# Designing a minibinder against an Actinomycetes inclusion body protein

The target is an inclusion body protein from Actinomycetes, possibly just one domain of it.

Target sequence: MTAEANEEALPAQASKIINVLISYDAFTIKERYPNPSQDPNNPTHVGHDLIYMTTRQDSIIGMPGAELNIAASPGDLIRWRETTLSLNFDYSALLYRYVSADQHLISPPQVRRIDARLPLPIPNSHEFETQDIEQHYWSTEVLKLGTVTYRFFFQLLDGKNRLGFFQWDPFITIKPR

Starting binder: DLTREEREQRVNEAANELLGGGKIEVGSERKQAFLRALREAKDSSKNEEEMSEALSKIYKEFQ

The predicted pose of the binder on its target:
Amino acid sequence: MTAEANEEALPAQASKIINVLISYDAFTIKERYPNPSQDPNNPTHVGHDLIYMTTRQDSIIGMPGAELNIAASPGDLIRWRETTLSLNFDYSALLYRYVSADQHLISPPQVRRIDARLPLPIPNSHEFETQDIEQHYWSTEVLKLGTVTYRFFFQLLDGKNRLGFFQWDPFITIKPR
Amino acid sequence: DLTREEREQRVNEAANELLGGGKIEVGSERKQAFLRALREAKDSSKNEEEMSEALSKIYKEFQ
Repeated sequence: MTAEANEEALPAQASKIINVLISYDAFTIKERYPNPSQDPNNPTHVGHDLIYMTTRQDSIIGMPGAELNIAASPGDLIRWRETTLSLNFDYSALLYRYVSADQHLISPPQVRRIDARLPLPIPNSHEFETQDIEQHYWSTEVLKLGTVTYRFFFQLLDGKNRLGFFQWDPFITIKPR
Repeated sequence: DLTREEREQRVNEAANELLGGGKIEVGSERKQAFLRALREAKDSSKNEEEMSEALSKIYKEFQ
């Protein structure tokens, strides 16, 4: 049994969950890097202009970009999920590794899988139906304040077909709330 | 002569020193330029001498 959202442990002070959406311009990445690495241990480095990390207005500092600048406290959780500017249809992205020389800013991210009920529109109506799908996210705990560079490794997929392995090296900055 | 991990540690130290000093506002364009310069130093400096030279220029510019 794990302490998931179903059986939340309440901290002495309310912990904040900071959900970060990583948006990859997968089409442009594919075009700019037509011969990407096929070695998951040596991924192709991607330009930061093709990657955006966004989160809630009350957590973000400054404008979204390839770096992550957030207001948070030790004990808060950061949860990342990948998406693409191809709406995940044409190309999808999937993180598979986090690497850093400093493991004291955030805990090693762990994948979580969760069942979600998501709405689908009914054409020409304000009504909707739902579908049950399994989703994932990567969860980590804020351990201290500061700035550390990380290497995020991800793969691009076209359905079941792996296009290649990629990385970028953002700084994560955590300042007090 | 420097490993990737050692280069990362050096730029993390520089980032924390200058951002912790409060001279560079987090979320600003100046911070973005500063972080970009640190990343370039990390990627291009192969040894201690090159790293020290690159960081010295960054400190002079952003201090």

All structures and changes in binding here are computed, not measured.

## Where helices 1 and 2 meet the target

For E8→N/L38→F/D43→N, predicted binding is much lower than for the starting design, our first reference. There, binder E8 hydrogen-bonds to the backbone of target A101, L38 rests against target F171, and D43 sits near the like-charged target D169. Shorter asparagine may not reach A101, and phenylalanine may crowd F171, but the variant cannot be placed reliably enough to tell.

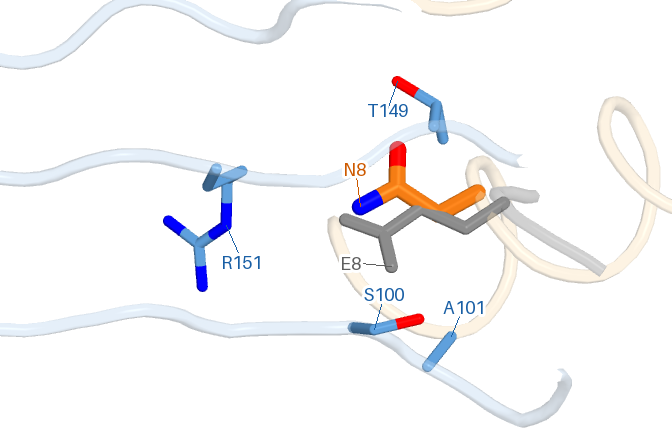
E8→N near target A101, T149 and R151, with the old side chain gray, the new one orange and target residues blue. In every panel, a dashed line is a polar contact in that particular model; the text follows the consensus of the predictions, so the two can differ.

The predicted effect of E5→D/R39→V on binding is a reduction. In the reference, binder E5 touches target A101, while R39 lies against target H48 and D169 and forms a salt bridge with E67. The variant's pose is uncertain, but valine cannot make that bridge, a plausible cost.

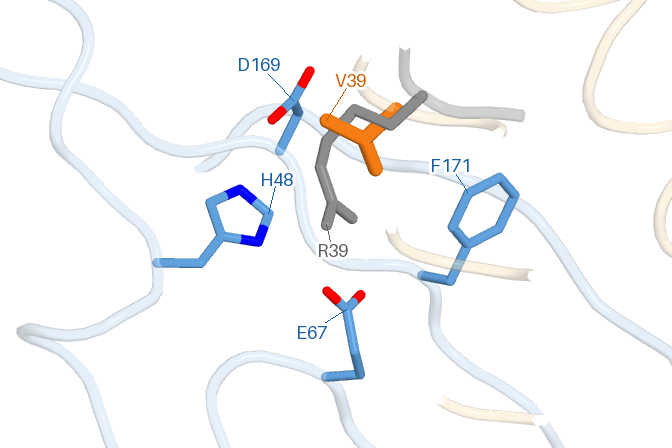
R39→V with target H48, E67, D169 and F171.

The R4→P/K57→E variant's predicted engagement with the target fades. Binder R4 lies against target R151 despite their shared charge, and K57, in helix 3, has no lasting contact. Proline removes the repulsion but also the long side chain, and may disturb helix 1. No dependable pose emerges to check this.

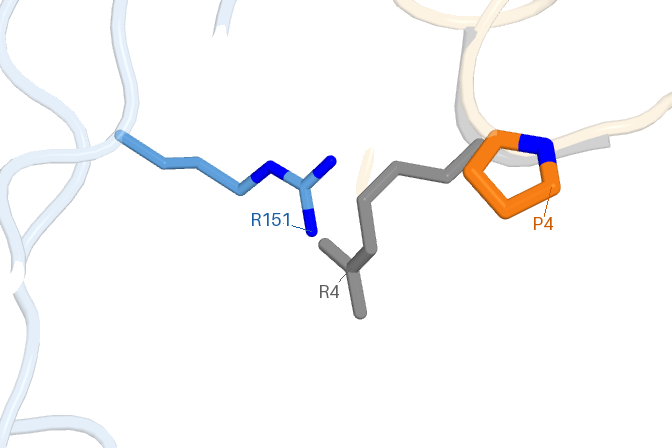
R4→P beside target R151.

Between the reference and E8→R/N12→D/L35→M, the better predicted binder is the reference, by far. Binder N12 normally hydrogen-bonds to the backbone of target T149, and L35 covers target E67 and F171. Aspartate lacks asparagine's hydrogen-bond donor, and R8 brings positive charge toward target R151. Either could hurt, though the model cannot settle on a pose.

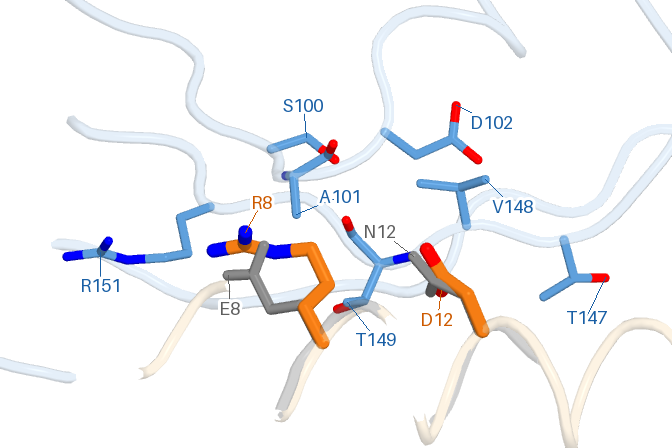
E8→R/N12→D laid onto the reference pose, near target A101, D102, T149 and R151.

Here is the prediction for L35→W/D43→N: binding is down. Neutralizing binder D43 should ease repulsion from target D169, so I suspect tryptophan is too bulky for leucine's place against target E67 and F171. With the placement unreliable, that remains a guess.

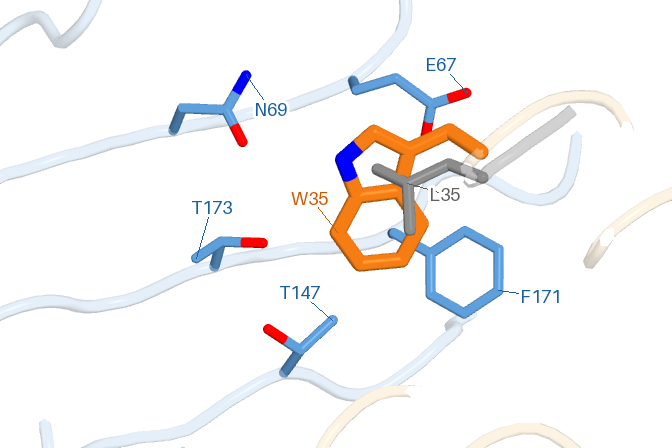
L35→W laid onto the reference pose, near target E67, N69 and F171.

## Along the target's strands and neighboring loops

From what the model says, N12→Q/K31→Q/S44→K likely enhances binding, and it becomes the reference. Binder Q12 keeps the contact with target V148 and the backbone bond to T149, and now also lies against T149. Q31 holds lysine's hydrogen bond to target N69 but lets go of T173, while K44 stays off the interface. Binder E5 gains a salt bridge to target R151, as E8 and Q9 lose their hold on A101. Glutamine's extra reach at 12 may help, but it isn't tested alone.

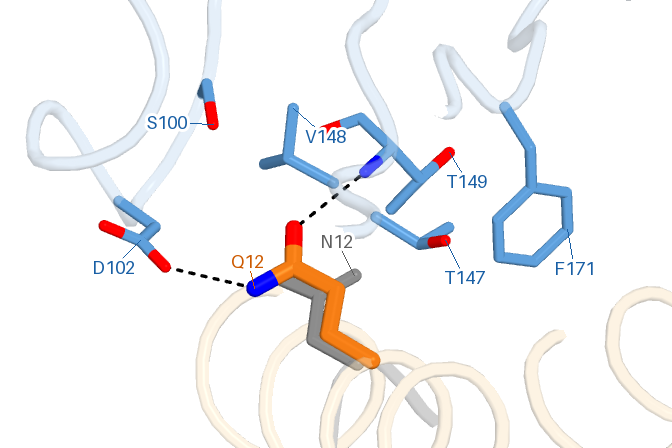
N12→Q with target D102, V148 and T149.

For R4→Y/K42→R, predicted binding is higher, so both mutations carry forward. Binder Y4 lies against target R151 without the repulsion, though it gives up R4's salt bridge to target D169. R42 keeps lysine's bridge to D169 and fits against it too, as suits a broad guanidinium group. Binder E8 and Q31 recover their bonds to target A101 and T173, while E5 and E8 lose bridges to R151.

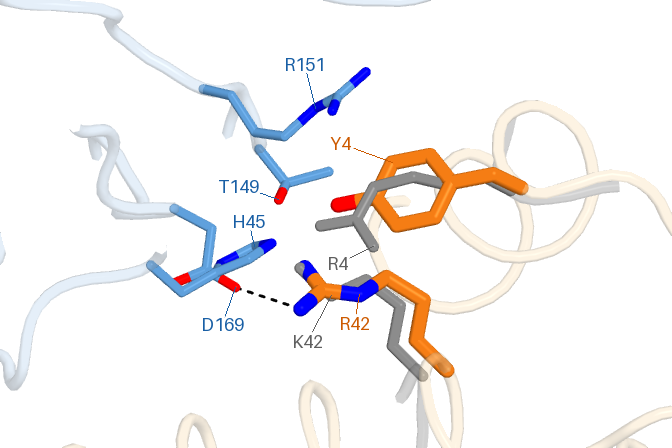
R4→Y/K42→R with target T149, R151 and D169.

The computed effect of Q12→I/R42→K/N47→T is a large reduction in binding. Binder I12 touches only target V148, losing glutamine's hydrogen bonds to D102 and T149. K42 still bridges to target D169 but fits less closely, and T47, in a loop, stays clear of the target. Binder V11 gains contact with target F171, but E8's bond to A101 and L35's contact with E67 go. The damage could come from position 12, position 42 or both.

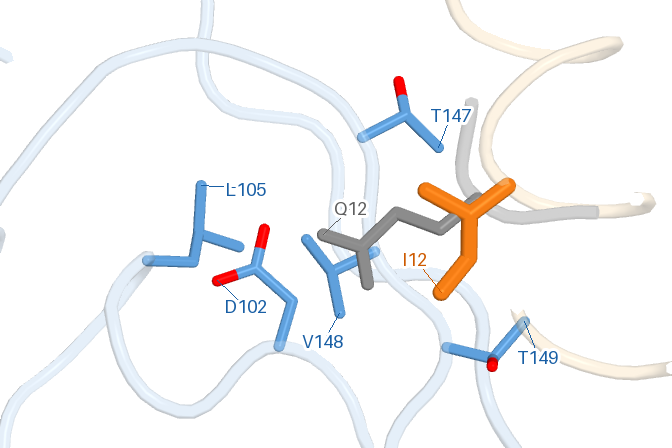
Q12→I with target D102, T147, V148 and T149.

The E5→G/L35→I/R39→A variant's predicted engagement fades sharply, leaving no trustworthy pose. Binder E5 only grazes target A101, but glycine can loosen a helix. Isoleucine reshapes the contact with target E67 and F171, and alanine cannot replace R39's salt bridge to E67 or its reach to H48. Any of these might contribute.

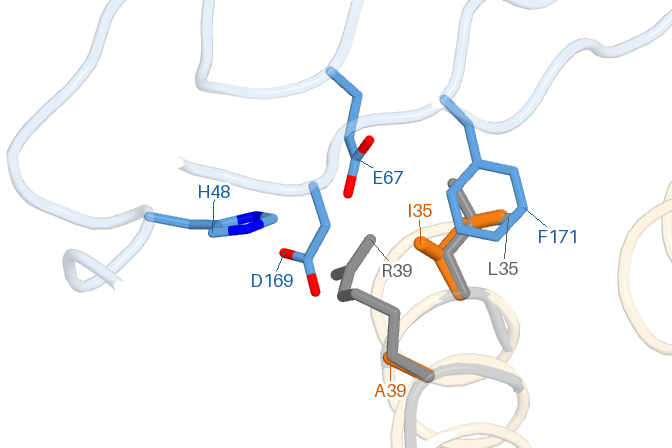
L35→I/R39→A laid onto the reference pose, near target H48, E67 and F171.

Of the reference and V11→I/Q12→I, the better predicted binder is the variant, which takes over as reference. Binder V11 only brushes target F171, whereas the larger I11 sits against the ring. I12 trades glutamine's hydrogen bonds for nonpolar contact with target V148 and T149. Binder E8 settles against target A101, and Q31 loses its bond to T173. Since Q12→I also appears in an earlier large loss, context matters: I11 may support it, or that variant's other mutations may have caused the drop.

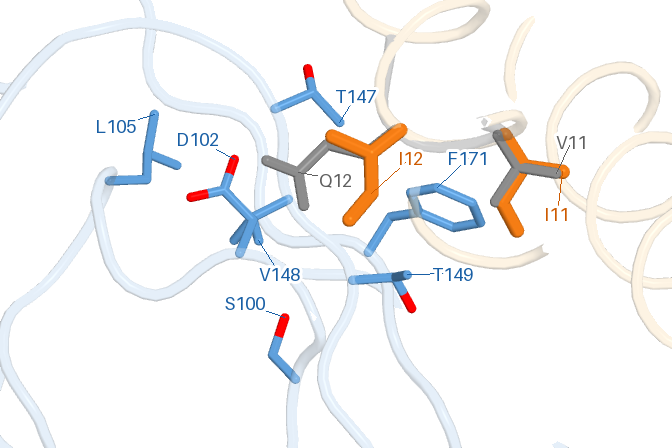
V11→I/Q12→I with target V148, T149 and F171.

## Helix 1 beside target A101 and T147

The call for E8→Y/A15→I/N16→F is that predicted binding is far down. In the reference, binder E8 and N16 hydrogen-bond to the backbone of target A101 and T147 respectively, and little A15 fits against T147 and F171. The larger replacements probably break those bonds and crowd the helix away, although the pose is too uncertain to show it.

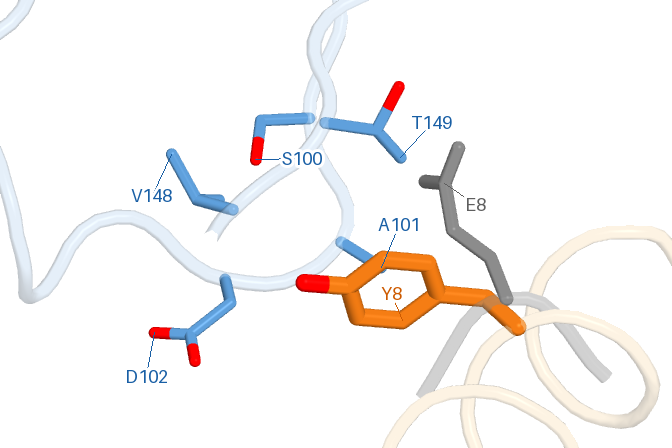
E8→Y near target A101, V148 and T149.

According to the model, E8→M/A15→Y likely diminishes binding greatly. Binder M8 touches target T149 and F171 but loses the bond to A101. Y15 adds a hydrogen bond to target T173, I12 reaches F171, and R39 picks up D169. Yet binder N16 and L19 both come off target T147, perhaps because tyrosine props that end of the helix away. New contacts don't necessarily pay for the ones they displace.

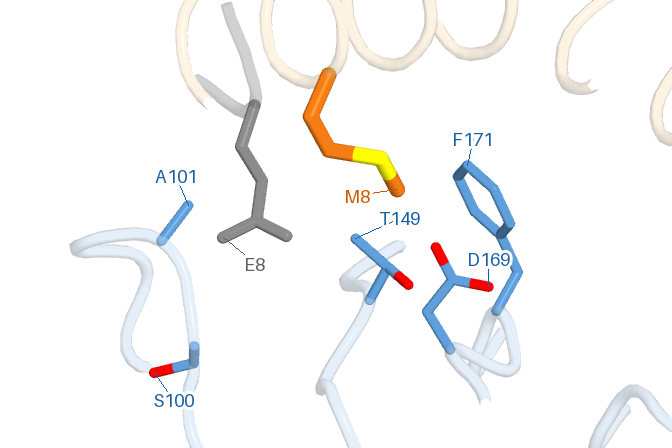
E8→M with target A101, T149 and F171.

## Around target E67, D169 and R151

For N16→S/R39→K, predicted binding is much lower. Binder S16 hardly reaches target T147, and the backbone hydrogen bond is gone. K39 keeps the salt bridge to target E67 and adds a bond to the backbone of D169, but leaves H48. With the charge preserved, the lost T147 bond or arginine's particular shape may be what counts.

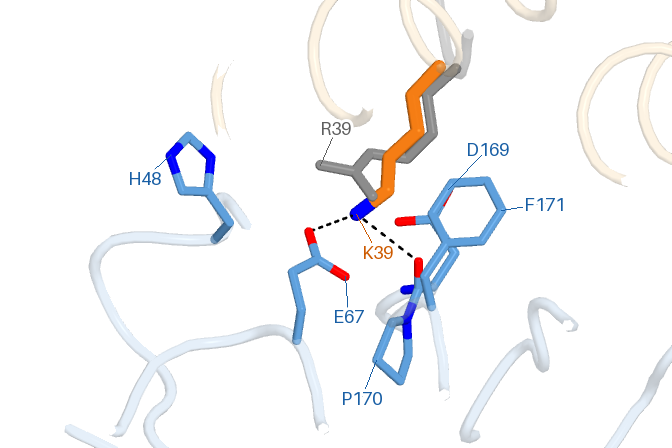
R39→K with target H48, E67, D169 and F171.

The predicted effect of Y4→R/E5→D is about neutral, and the reference stays. Binder R4 again lies against the like-charged target R151, while D5 sits against A101 and Q9 gains a bond to that residue's backbone. These gains may offset the repulsion, or tyrosine may matter little. Tolerance of D5 here also points to R39→V as the likelier problem in their earlier pairing.

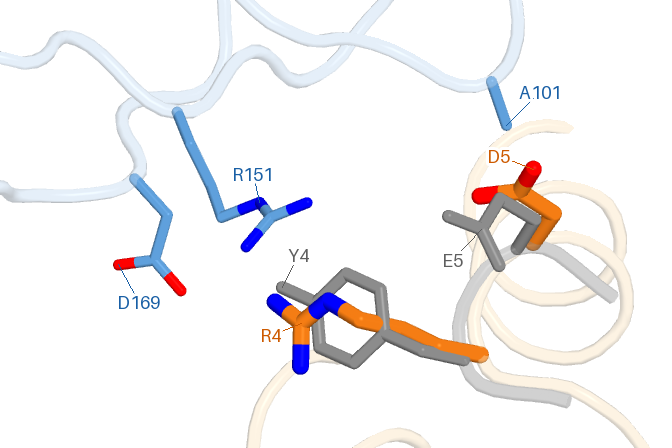
Y4→R/E5→D with target A101, R151 and D169.

The Q31→N/R39→E variant's modelled engagement fades sharply. Binder N31, shorter than glutamine, loses the hydrogen bond to target N69. E39 still touches target F171 but puts negative charge beside E67 and D169. Turning a salt bridge into repulsion is probably costly, although the lost bond may share the blame.

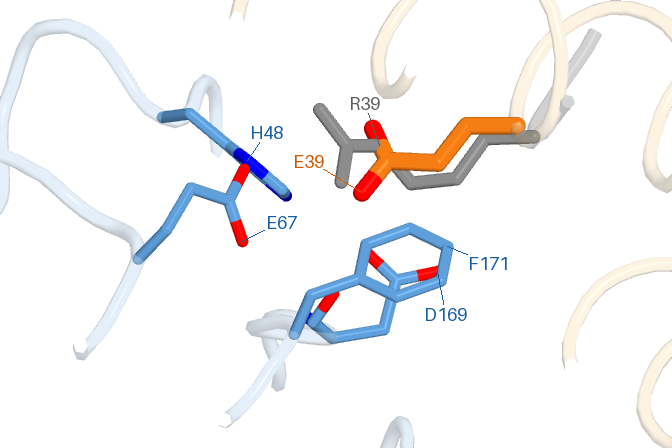
R39→E with target H48, E67, D169 and F171.

Between the reference and L35→N/R39→F, the reference is by far the better predicted binder. Binder N35 keeps contact with target F171 but not E67, and F39 covers H48 and F171 with no salt bridge. Binder E8 loses its bond to target A101, and I12 comes off T149. Both mutations withdraw from E67, which may unsettle the wider interface.

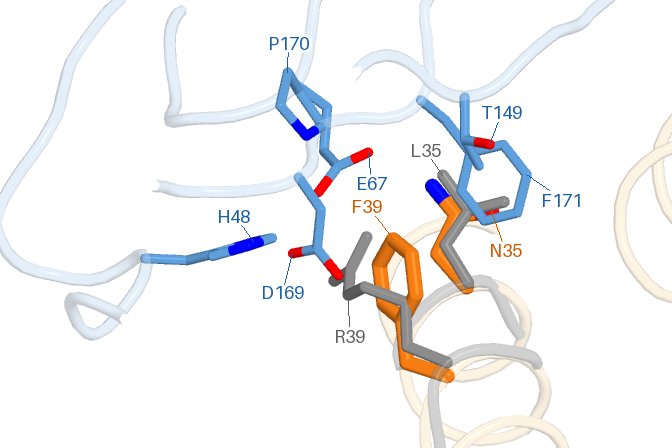
L35→N/R39→F with target H48, E67 and F171.

For Q9→T/R39→F, the call is that predicted binding is far down. Binder Q9 only skims target A101, so little contact goes when T9 withdraws. F39 lies against target H48, D169 and F171, and binder D43 no longer sits near D169, yet neither compensates. With L35 intact this time, the missing bridge to target E67 is the likeliest cause.

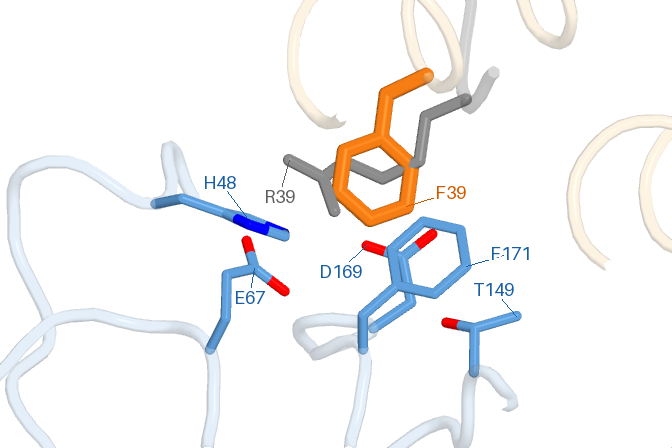
R39→F with target H48, E67, D169 and F171.

From what the model says, Y4→L/I11→E likely diminishes binding. Binder L4 scarcely meets target R151. E11 still touches target F171, but a carboxylate is a poor partner for an aromatic face, which may explain part of the drop. Binder E8 gains a salt bridge to R151 and R39 touches target D169, without making up the difference.

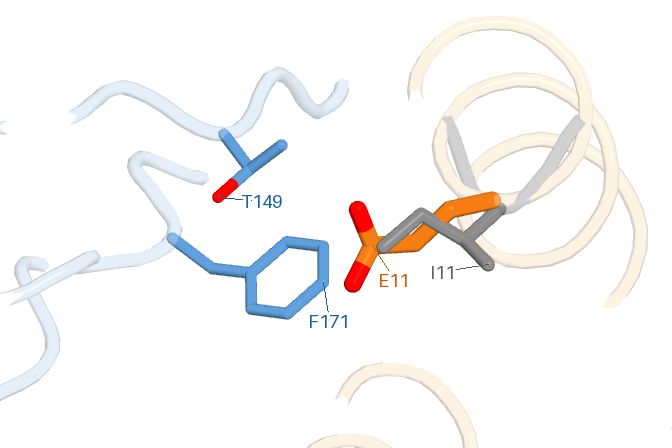
I11→E with target T149 and F171.

For Y4→N/R42→K, predicted binding is much lower. Binder N4 has no lasting target contact, and K42 keeps the salt bridge to target D169. The whole binder shifts, and L19 comes off target T147. Both variants that restore K42 fare badly, which suggests a preference for arginine, though losing the contact with target R151 could matter too.

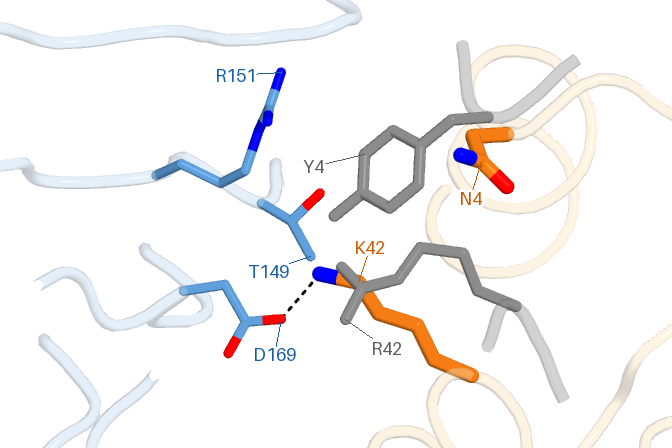
Y4→N/R42→K with target T149, R151 and D169.

## What this target wants from a binder

The best design overall is the V11→I/Q12→I variant, which carries R4→Y/V11→I/N12→I/K31→Q/K42→R/S44→K relative to the start. It is predicted to bind far better than the start, with a confidently modelled interface.

Final binder: DLTYEEREQRIIEAANELLGGGKIEVGSERQQAFLRALREARDKSKNEEEMSEALSKIYKEFQ

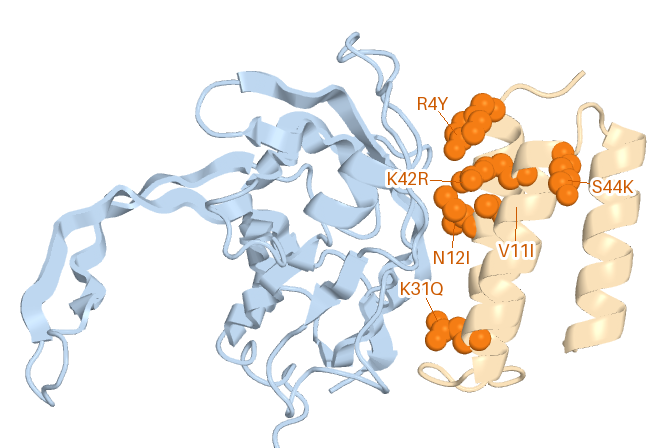
The final complex, with the target pale blue, the binder pale orange and the side chains that differ from the start as orange spheres.

Mutations always came in groups, so preferences at single positions are inferences. On helix 1, the predictions favor nonpolar contact flanked by hydrogen bonds to the target's backbone. Binder I11 meets target F171 and I12 meets V148 and T149, while E8 bonds to A101 and N16 to T147. A small A15 appears to let N16 and L19 reach T147. At position 4, a large side chain, tyrosine or arginine, suits target R151.

Binder V26, never varied, rests against target I61, N69, T173 and K175. On helix 2, the predictions favor Q31 reaching target N69, leucines at 35 and 38 against F171, and arginines at 39 and 42 paired with the acidic E67 and D169.

They argue against bulk at binder position 15, negative charge at 11 or 39, and giving up the backbone bonds from E8 and N16. Every variant that replaces L35 or R39 is predicted to bind worse, even when position 39 keeps its positive charge.